# Designing a minibinder against an HxlR family regulator

The target was an HxlR family transcriptional regulator from Bacteroidota.

Target sequence: MPVVIACRQNMIAIQDTLDVISGKWRIPIIVCLTMRPELSFTELKEELVYISAKVLSAELRFMEENNLVSREVKKTTTLTVKYSLTAYGRTLERLLFSLMDWGLTHRVQITGKQALEVSNEDYINALRANLPPVVPGIV

Starting minibinder: RSLLDDPDERFAYGYDLFVDARELVERAMAPLDDAGDDGPAGRAIRAALRAFMEEAEEDFREIFREWLEVNYGPDR

Folding the sequences together gives this model.
Amino acid sequence: MPVVIACRQNMIAIQDTLDVISGKWRIPIIVCLTMRPELSFTELKEELVYISAKVLSAELRFMEENNLVSREVKKTTTLTVKYSLTAYGRTLERLLFSLMDWGLTHRVQITGKQALEVSNEDYINALRANLPPVVPGIV
Amino acid sequence: RSLLDDPDERFAYGYDLFVDARELVERAMAPLDDAGDDGPAGRAIRAALRAFMEEAEEDFREIFREWLEVNYGPDR
Repeated sequence: MPVVIACRQNMIAIQDTLDVISGKWRIPIIVCLTMRPELSFTELKEELVYISAKVLSAELRFMEENNLVSREVKKTTTLTVKYSLTAYGRTLERLLFSLMDWGLTHRVQITGKQALEVSNEDYINALRANLPPVVPGIV
Repeated sequence: RSLLDDPDERFAYGYDLFVDARELVERAMAPLDDAGDDGPAGRAIRAALRAFMEEAEEDFREIFREWLEVNYGPDR
């Protein structure tokens, strides 16, 4: 295949990616479901705070149609609908971090202001301090 | 004070650390689930891993809420 056809296919793929992650609420919804799997519509709306129910409903439908989110009816005491990222949807998690990292780097380039260097040690230490001990002999 | 003062920086690093912690716990939990270890030690380790994830979720939720306020709040 000529290189020109391959380049056009890559541009179409880039547009597909942008269509998936574009939109005011797309990324916040993905992050919310990364943080907490199996959330109801009401729980998602509460976590996202400023989103309208109409917008949240439309976003979840779009994500479900694109196999990023699964919708499950849980039959316990009452019928409850829960939303989760699919395995395919979880593949976006690292892409989103790469975008965030690039954006922070870009901000430094444009403003000339160094983003405060995060001591990953402080953040890692806080998370690791709460990590349960992997101890074979807890009495 | 000035470390992690930027909500976008806290969000990006918090997200990355949260994803790493989730994967670490998933890997630690899998052998316990496979072994079906319901003895006192196995129950204690699983409870500790769940408690760690609950704390990690709560910590990152605070970061996420702050980020939402800055970027999606009424003044945006």

All structures and binding effects here were computed rather than measured, and could be mistaken.

## Round 1: E9L and F18E

With E9L and F18E, predicted binding weakened sharply relative to the reference, the best design so far and initially the starting one. Binder Glu9 had rested against target Leu104, and binder Phe18 against target Thr34 and Met35. The variant could not be placed reliably. A charge on that largely nonpolar patch may have been costly, though neither substitution was tested alone.

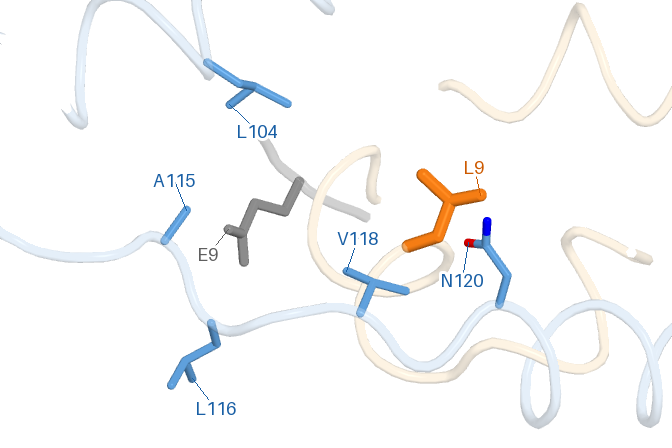
E9L near target Leu104, overlaid on the earlier pose, with the old side chain gray, the new one orange and target residues blue. Here and below, any dashes link polar atoms that lie close in one sampled model; a bond that most other predictions lack is treated as absent in the text.

## Round 2: R61I

By the model's reckoning, the R61I variant was a far weaker binder than the reference. In the binder's second helix, Arg61 had lain against target Met35 and formed a salt bridge with Glu47, despite the like-charged Arg36 nearby. Isoleucine cannot make that bridge, which may explain why no dependable complex emerged.

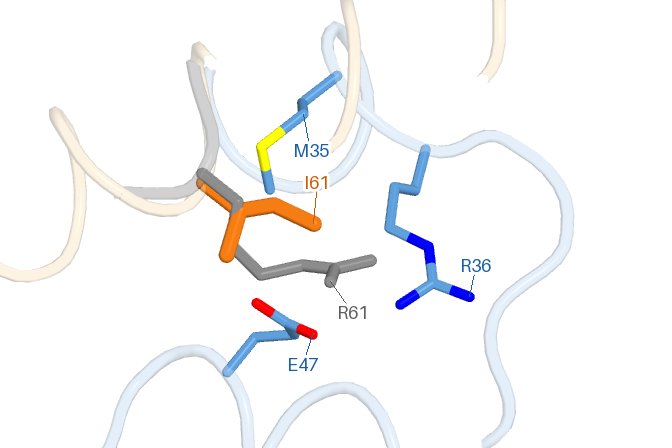
R61I overlaid on the earlier pose, beside target Met35, Arg36 and Glu47.

## Round 3: E23M and L68A

Set against the reference, the E23M and L68A variant was predicted to bind much more weakly. Binder Glu23 had paired with target Arg94, and binder Leu68 had touched target Leu48. Losing either the charge or the hydrophobic bulk could have left the binding position as uncertain as it was.

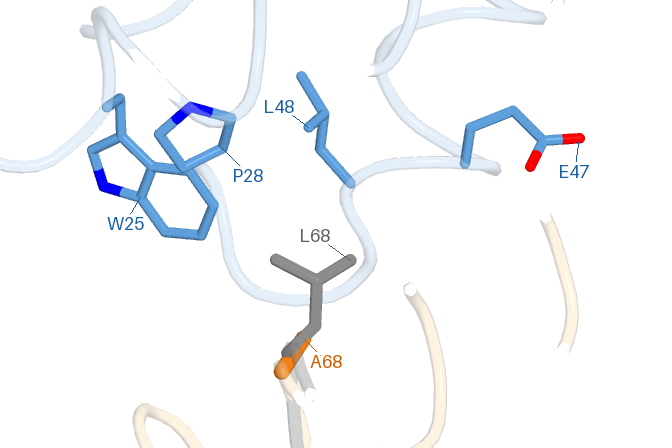
L68A overlaid on the earlier pose, near target Pro28 and Leu48.

## Round 4: L49D

The L49D variant showed far poorer predicted binding. Leu49, in the binder's second helix, had leaned on target Pro132. The model found no convincing arrangement with aspartate, perhaps because burying a charge beside a nonpolar ring means shedding water with little in return.

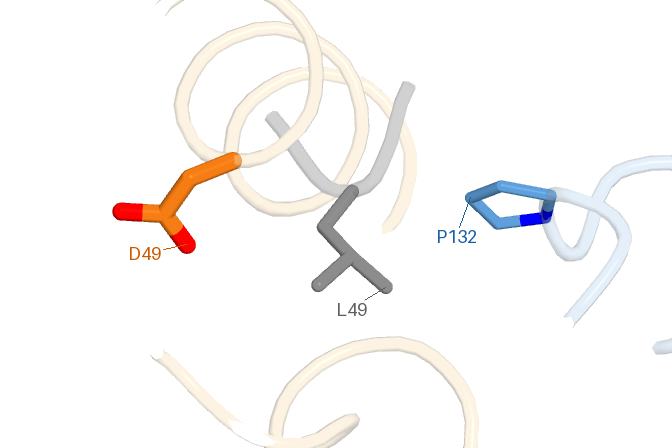
L49D overlaid on the earlier pose, next to target Pro132.

## Round 5: R61Y

For R61Y, computed binding fell steeply relative to the reference, with no reliable docking. Tyrosine offered bulk for target Met35 but no positive charge for target Glu47. Together with the isoleucine result, this suggested that arginine's charge or flexible reach mattered here.

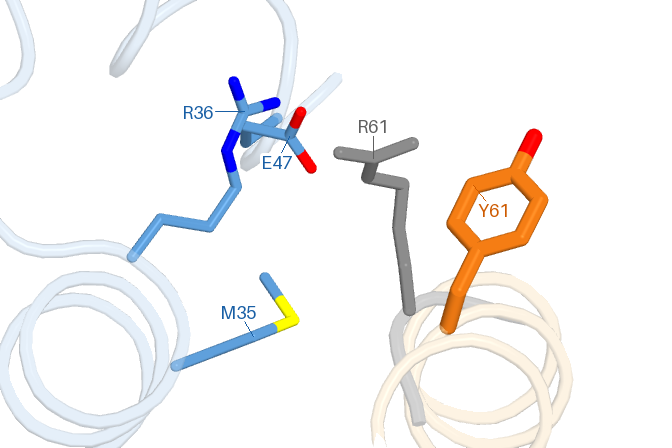
R61Y overlaid on the earlier pose, with target Met35, Arg36 and Glu47.

## Round 6: S2V and F18Y

As the model saw it, the S2V and F18Y variant was a weaker binder. Binder position 2 made no lasting contact in either form. Binder Tyr18 stayed against target Thr34 and Met35 and added a hydrogen bond to the Met35 backbone. However, binder Tyr15 lost its backbone bond to target Glu93 and its contact with Phe97, possibly outweighing the gain.

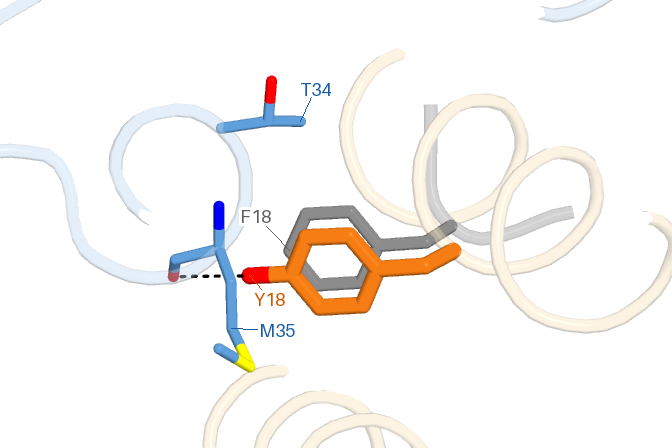
F18Y beside target Thr34 and Met35.

## Round 7: E9A and Y15L

Compared with the reference, the E9A and Y15L variant was expected to bind tighter. In the binder's first helix, Ala9 kept glutamate's contact with target Leu104. Binder Tyr15 had touched target Val31, Thr34, Glu93, Phe97 and Met100, whereas leucine retained only Val31. Binder Glu55 also reached target Pro132.

The thinner packing did not explain the gain, though removing a charge beside Leu104 may have helped. Both substitutions entered the reference.

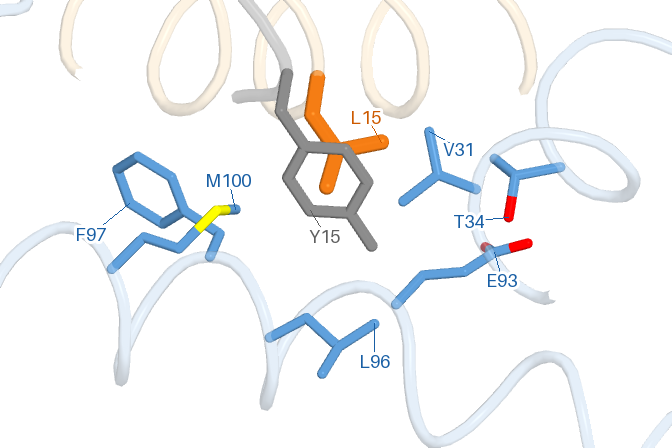
Y15L among target Val31, Thr34, Glu93, Phe97 and Met100.

## Round 8: Y13L and G14A

The Y13L and G14A variant showed poorer modelled binding. In the reference, binder Tyr13 had nestled among target Phe97, Leu104, Asn120 and Tyr123 while hydrogen bonding to Asp101. Leucine traded all that for target Leu127, and binder Ala14 made no consistent contact. Losing the ring and its hydroxyl seemed the likelier cause.

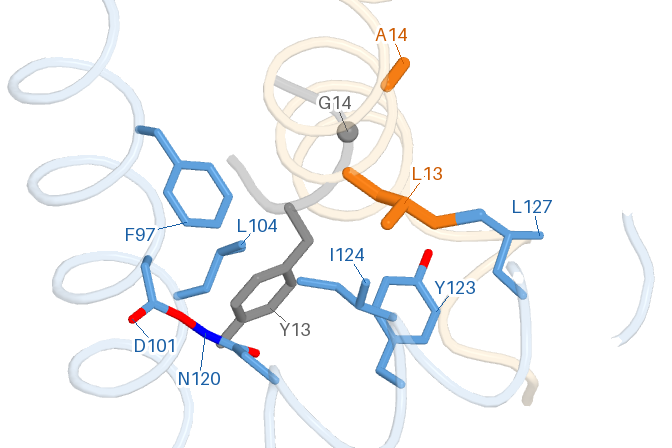
Y13L and G14A near target Phe97, Asp101, Tyr123 and Leu127.

## Round 9: F11I and A28W

With F11I and A28W, predicted binding dropped far below the reference, and the complex became uncertain. Binder Phe11 had covered target Val31 and Met100, while binder Ala28 had touched target Ile138. Isoleucine may have underfilled the first site, or tryptophan crowded the second.

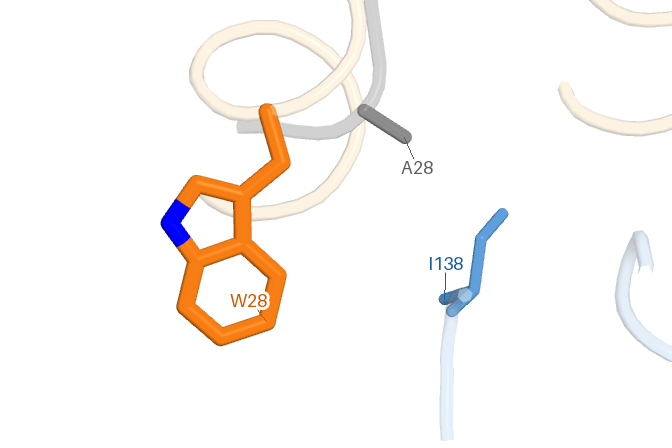
A28W overlaid on the earlier pose, beside target Ile138.

## Round 10: F11G

The model judged the F11G variant a much weaker binder and could not position it with confidence. This time binder Phe11 changed alone. Glycine removed the ring from target Val31 and Met100 and may also have loosened the first helix.

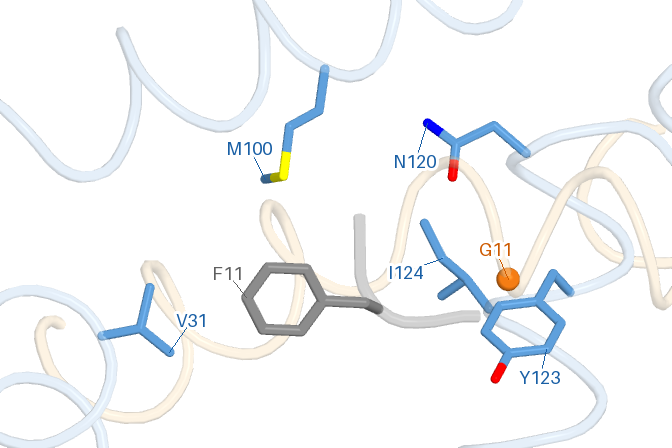
F11G overlaid on the earlier pose, near target Val31 and Met100.

## Round 11: E57R

Measured only by prediction against the reference, the E57R variant bound tighter. Binder Glu57 had formed a salt bridge with target Arg36. Arginine instead lay against target Met35 and hydrogen bonded to its backbone. Although this put like charges together, binder Glu54 and Glu58 now paired with Arg36, plausibly compensating. E57R was carried forward.

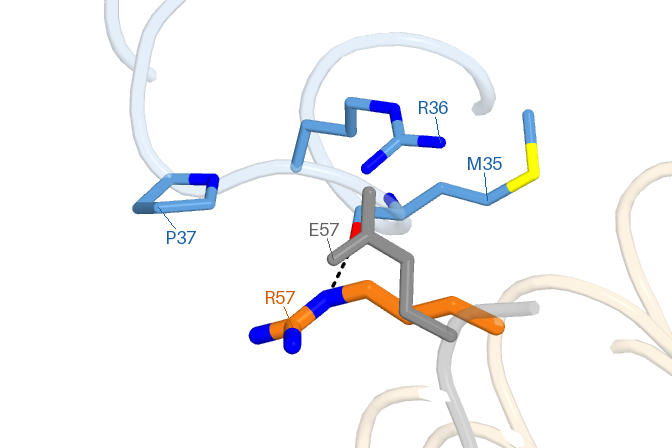
E57R beside target Met35, Arg36 and Pro37.

## Round 12: D20E and L24Y

The D20E and L24Y variant displayed poorer computed binding. Lengthening binder residue 20 switched its salt bridge from target Arg94 to Arg128. Binder Tyr24 left leucine's partner, target Ile138, for Leu131 and the Pro132 backbone. Meanwhile, binder Tyr13 lost target Phe97 and Asp101, which may have contributed.

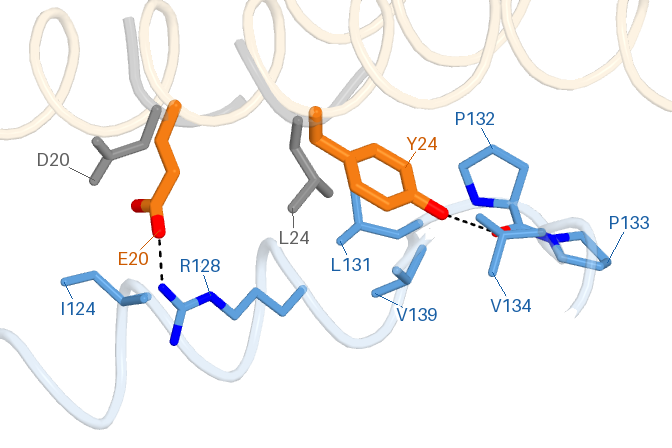
L24Y and D20E near target Arg128, Leu131 and Pro132.

## Round 13: L15F and L17G

For L15F with L17G, expected binding weakened greatly relative to the reference, leaving no trustworthy placement. Binder Leu15 had only grazed the target around Phe97 and Met100, while binder Leu17 had rested on target Tyr123. Glycine removed that side chain and could have destabilized the helix.

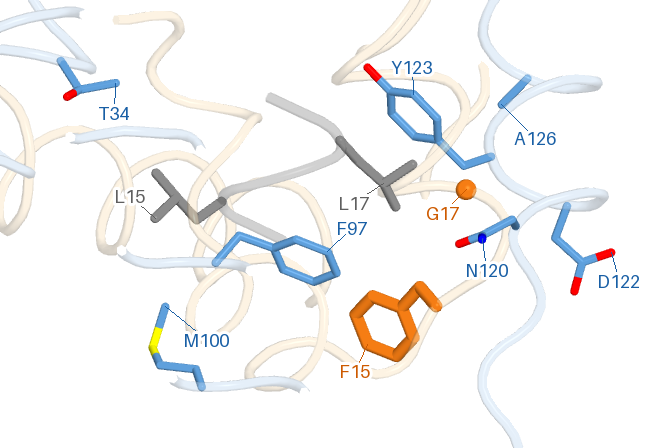
L15F and L17G overlaid on the earlier pose, near target Phe97, Met100 and Tyr123.

## Round 14: L15F and A21K

By the model's estimate, the L15F and A21K variant was a stronger binder than the reference. Binder Phe15 made firm contact with target Val31, Thr34, Glu93 and Met100, apparently filling space that leucine had left. Binder Lys21 reached target Leu131, where alanine had only brushed Leu127.

Both joined the reference. Their shares of the gain were unclear, but the result pointed to L17G as the problem in the previous round.

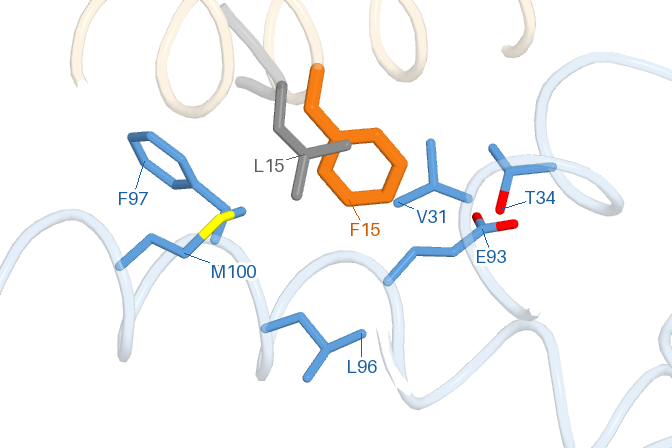
L15F among target Val31, Thr34, Glu93 and Met100.

## Round 15: D16E and L24Y

The D16E and L24Y variant and the reference were predicted to bind about equally. Binder Glu16 kept aspartate's contact with target Phe97 but lost the bridge to Arg94. Binder Tyr24 reached target Leu131, where leucine had lacked a stable partner. Binder Tyr13 again lost target Phe97 and Asp101, while binder Phe15 gained target Leu96 and Phe97. These shifts perhaps cancelled out, and the reference stayed.

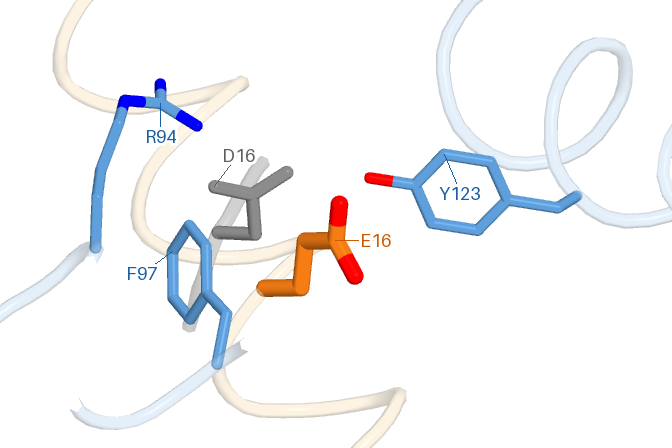
D16E near target Arg94, Phe97 and Tyr123.

## Round 16: D20E and L24Y

On the updated reference, the D20E and L24Y variant showed essentially unchanged predicted binding. Binder Glu20 again swapped target Arg94 for Arg128, while binder Tyr24 now touched target Ile138. Unlike in round 12, Leu24 had no firm contact to give up and Tyr13 kept its partners, which might explain the milder result. Neither substitution was kept.

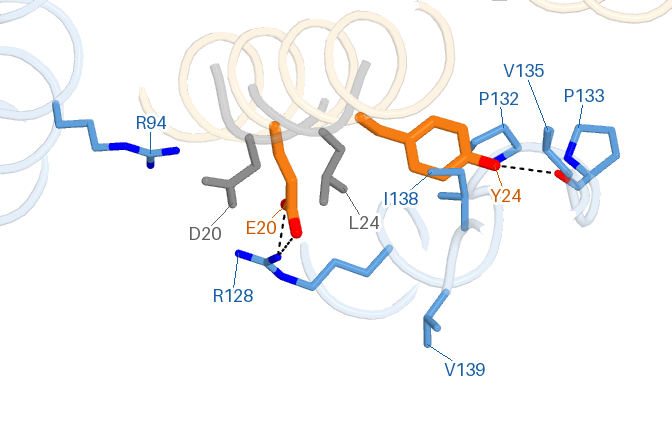
L24Y and D20E near target Arg94, Arg128 and Ile138.

## Round 17: E54P and Y72S

With E54P and Y72S, modelled binding weakened drastically relative to the reference, and no credible complex formed. Binder Glu54 had paired with target Arg36. Binder Tyr72 had lain against target Lys24, Trp25 and Pro28, bonding to the Lys24 backbone. Proline could have disrupted the second helix, and serine could have left that patch bare.

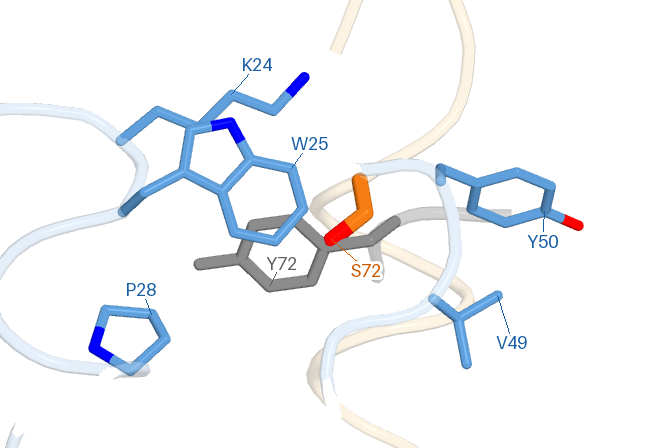
Y72S overlaid on the earlier pose, near target Lys24, Trp25 and Pro28.

## What the predictions favor

The best design came from round 14. It differed from the start by E9A, Y15F, A21K and E57R, and was predicted to bind far better.

Final minibinder: RSLLDDPDARFAYGFDLFVDKRELVERAMAPLDDAGDDGPAGRAIRAALRAFMEEAREDFREIFREWLEVNYGPDR

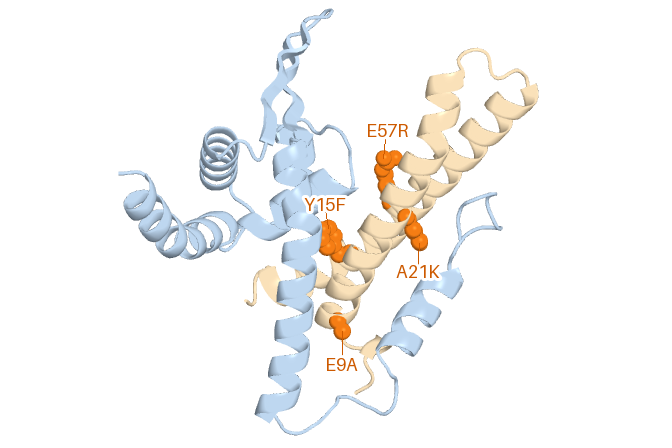
The final complex, with the target pale blue, the binder pale orange and side chains that differ from the start as orange spheres.

The predictions favored aromatic binder residues over the target's nonpolar surfaces: Phe11 and Phe15 on Val31 and Met100, Phe18 on Thr34 and Met35, Tyr13 beside Phe97 and Asp101, and Tyr72 against Trp25 and Pro28. Binder Phe60 and Phe64 also covered target Val31 and Met35 but were never varied. Alanine sufficed at binder position 9, and lysine suited position 21, although both arrived with other substitutions.

Around that core, the models favored binder Arg61 facing target Glu47, and binder Arg57 at the target's Met35 backbone, with binder Glu54 and Glu58 engaging target Arg36. Acidic binder residues at 16, 20 and 23 met target Arg94.

The clearest changes to avoid were replacing binder Arg61 with isoleucine or tyrosine, stripping Phe11 to glycine, and putting aspartate at Leu49. Paired substitutions also cautioned against shrinking binder Tyr13, Leu17, Leu68 or Tyr72, and against adding glycine or proline within the helices.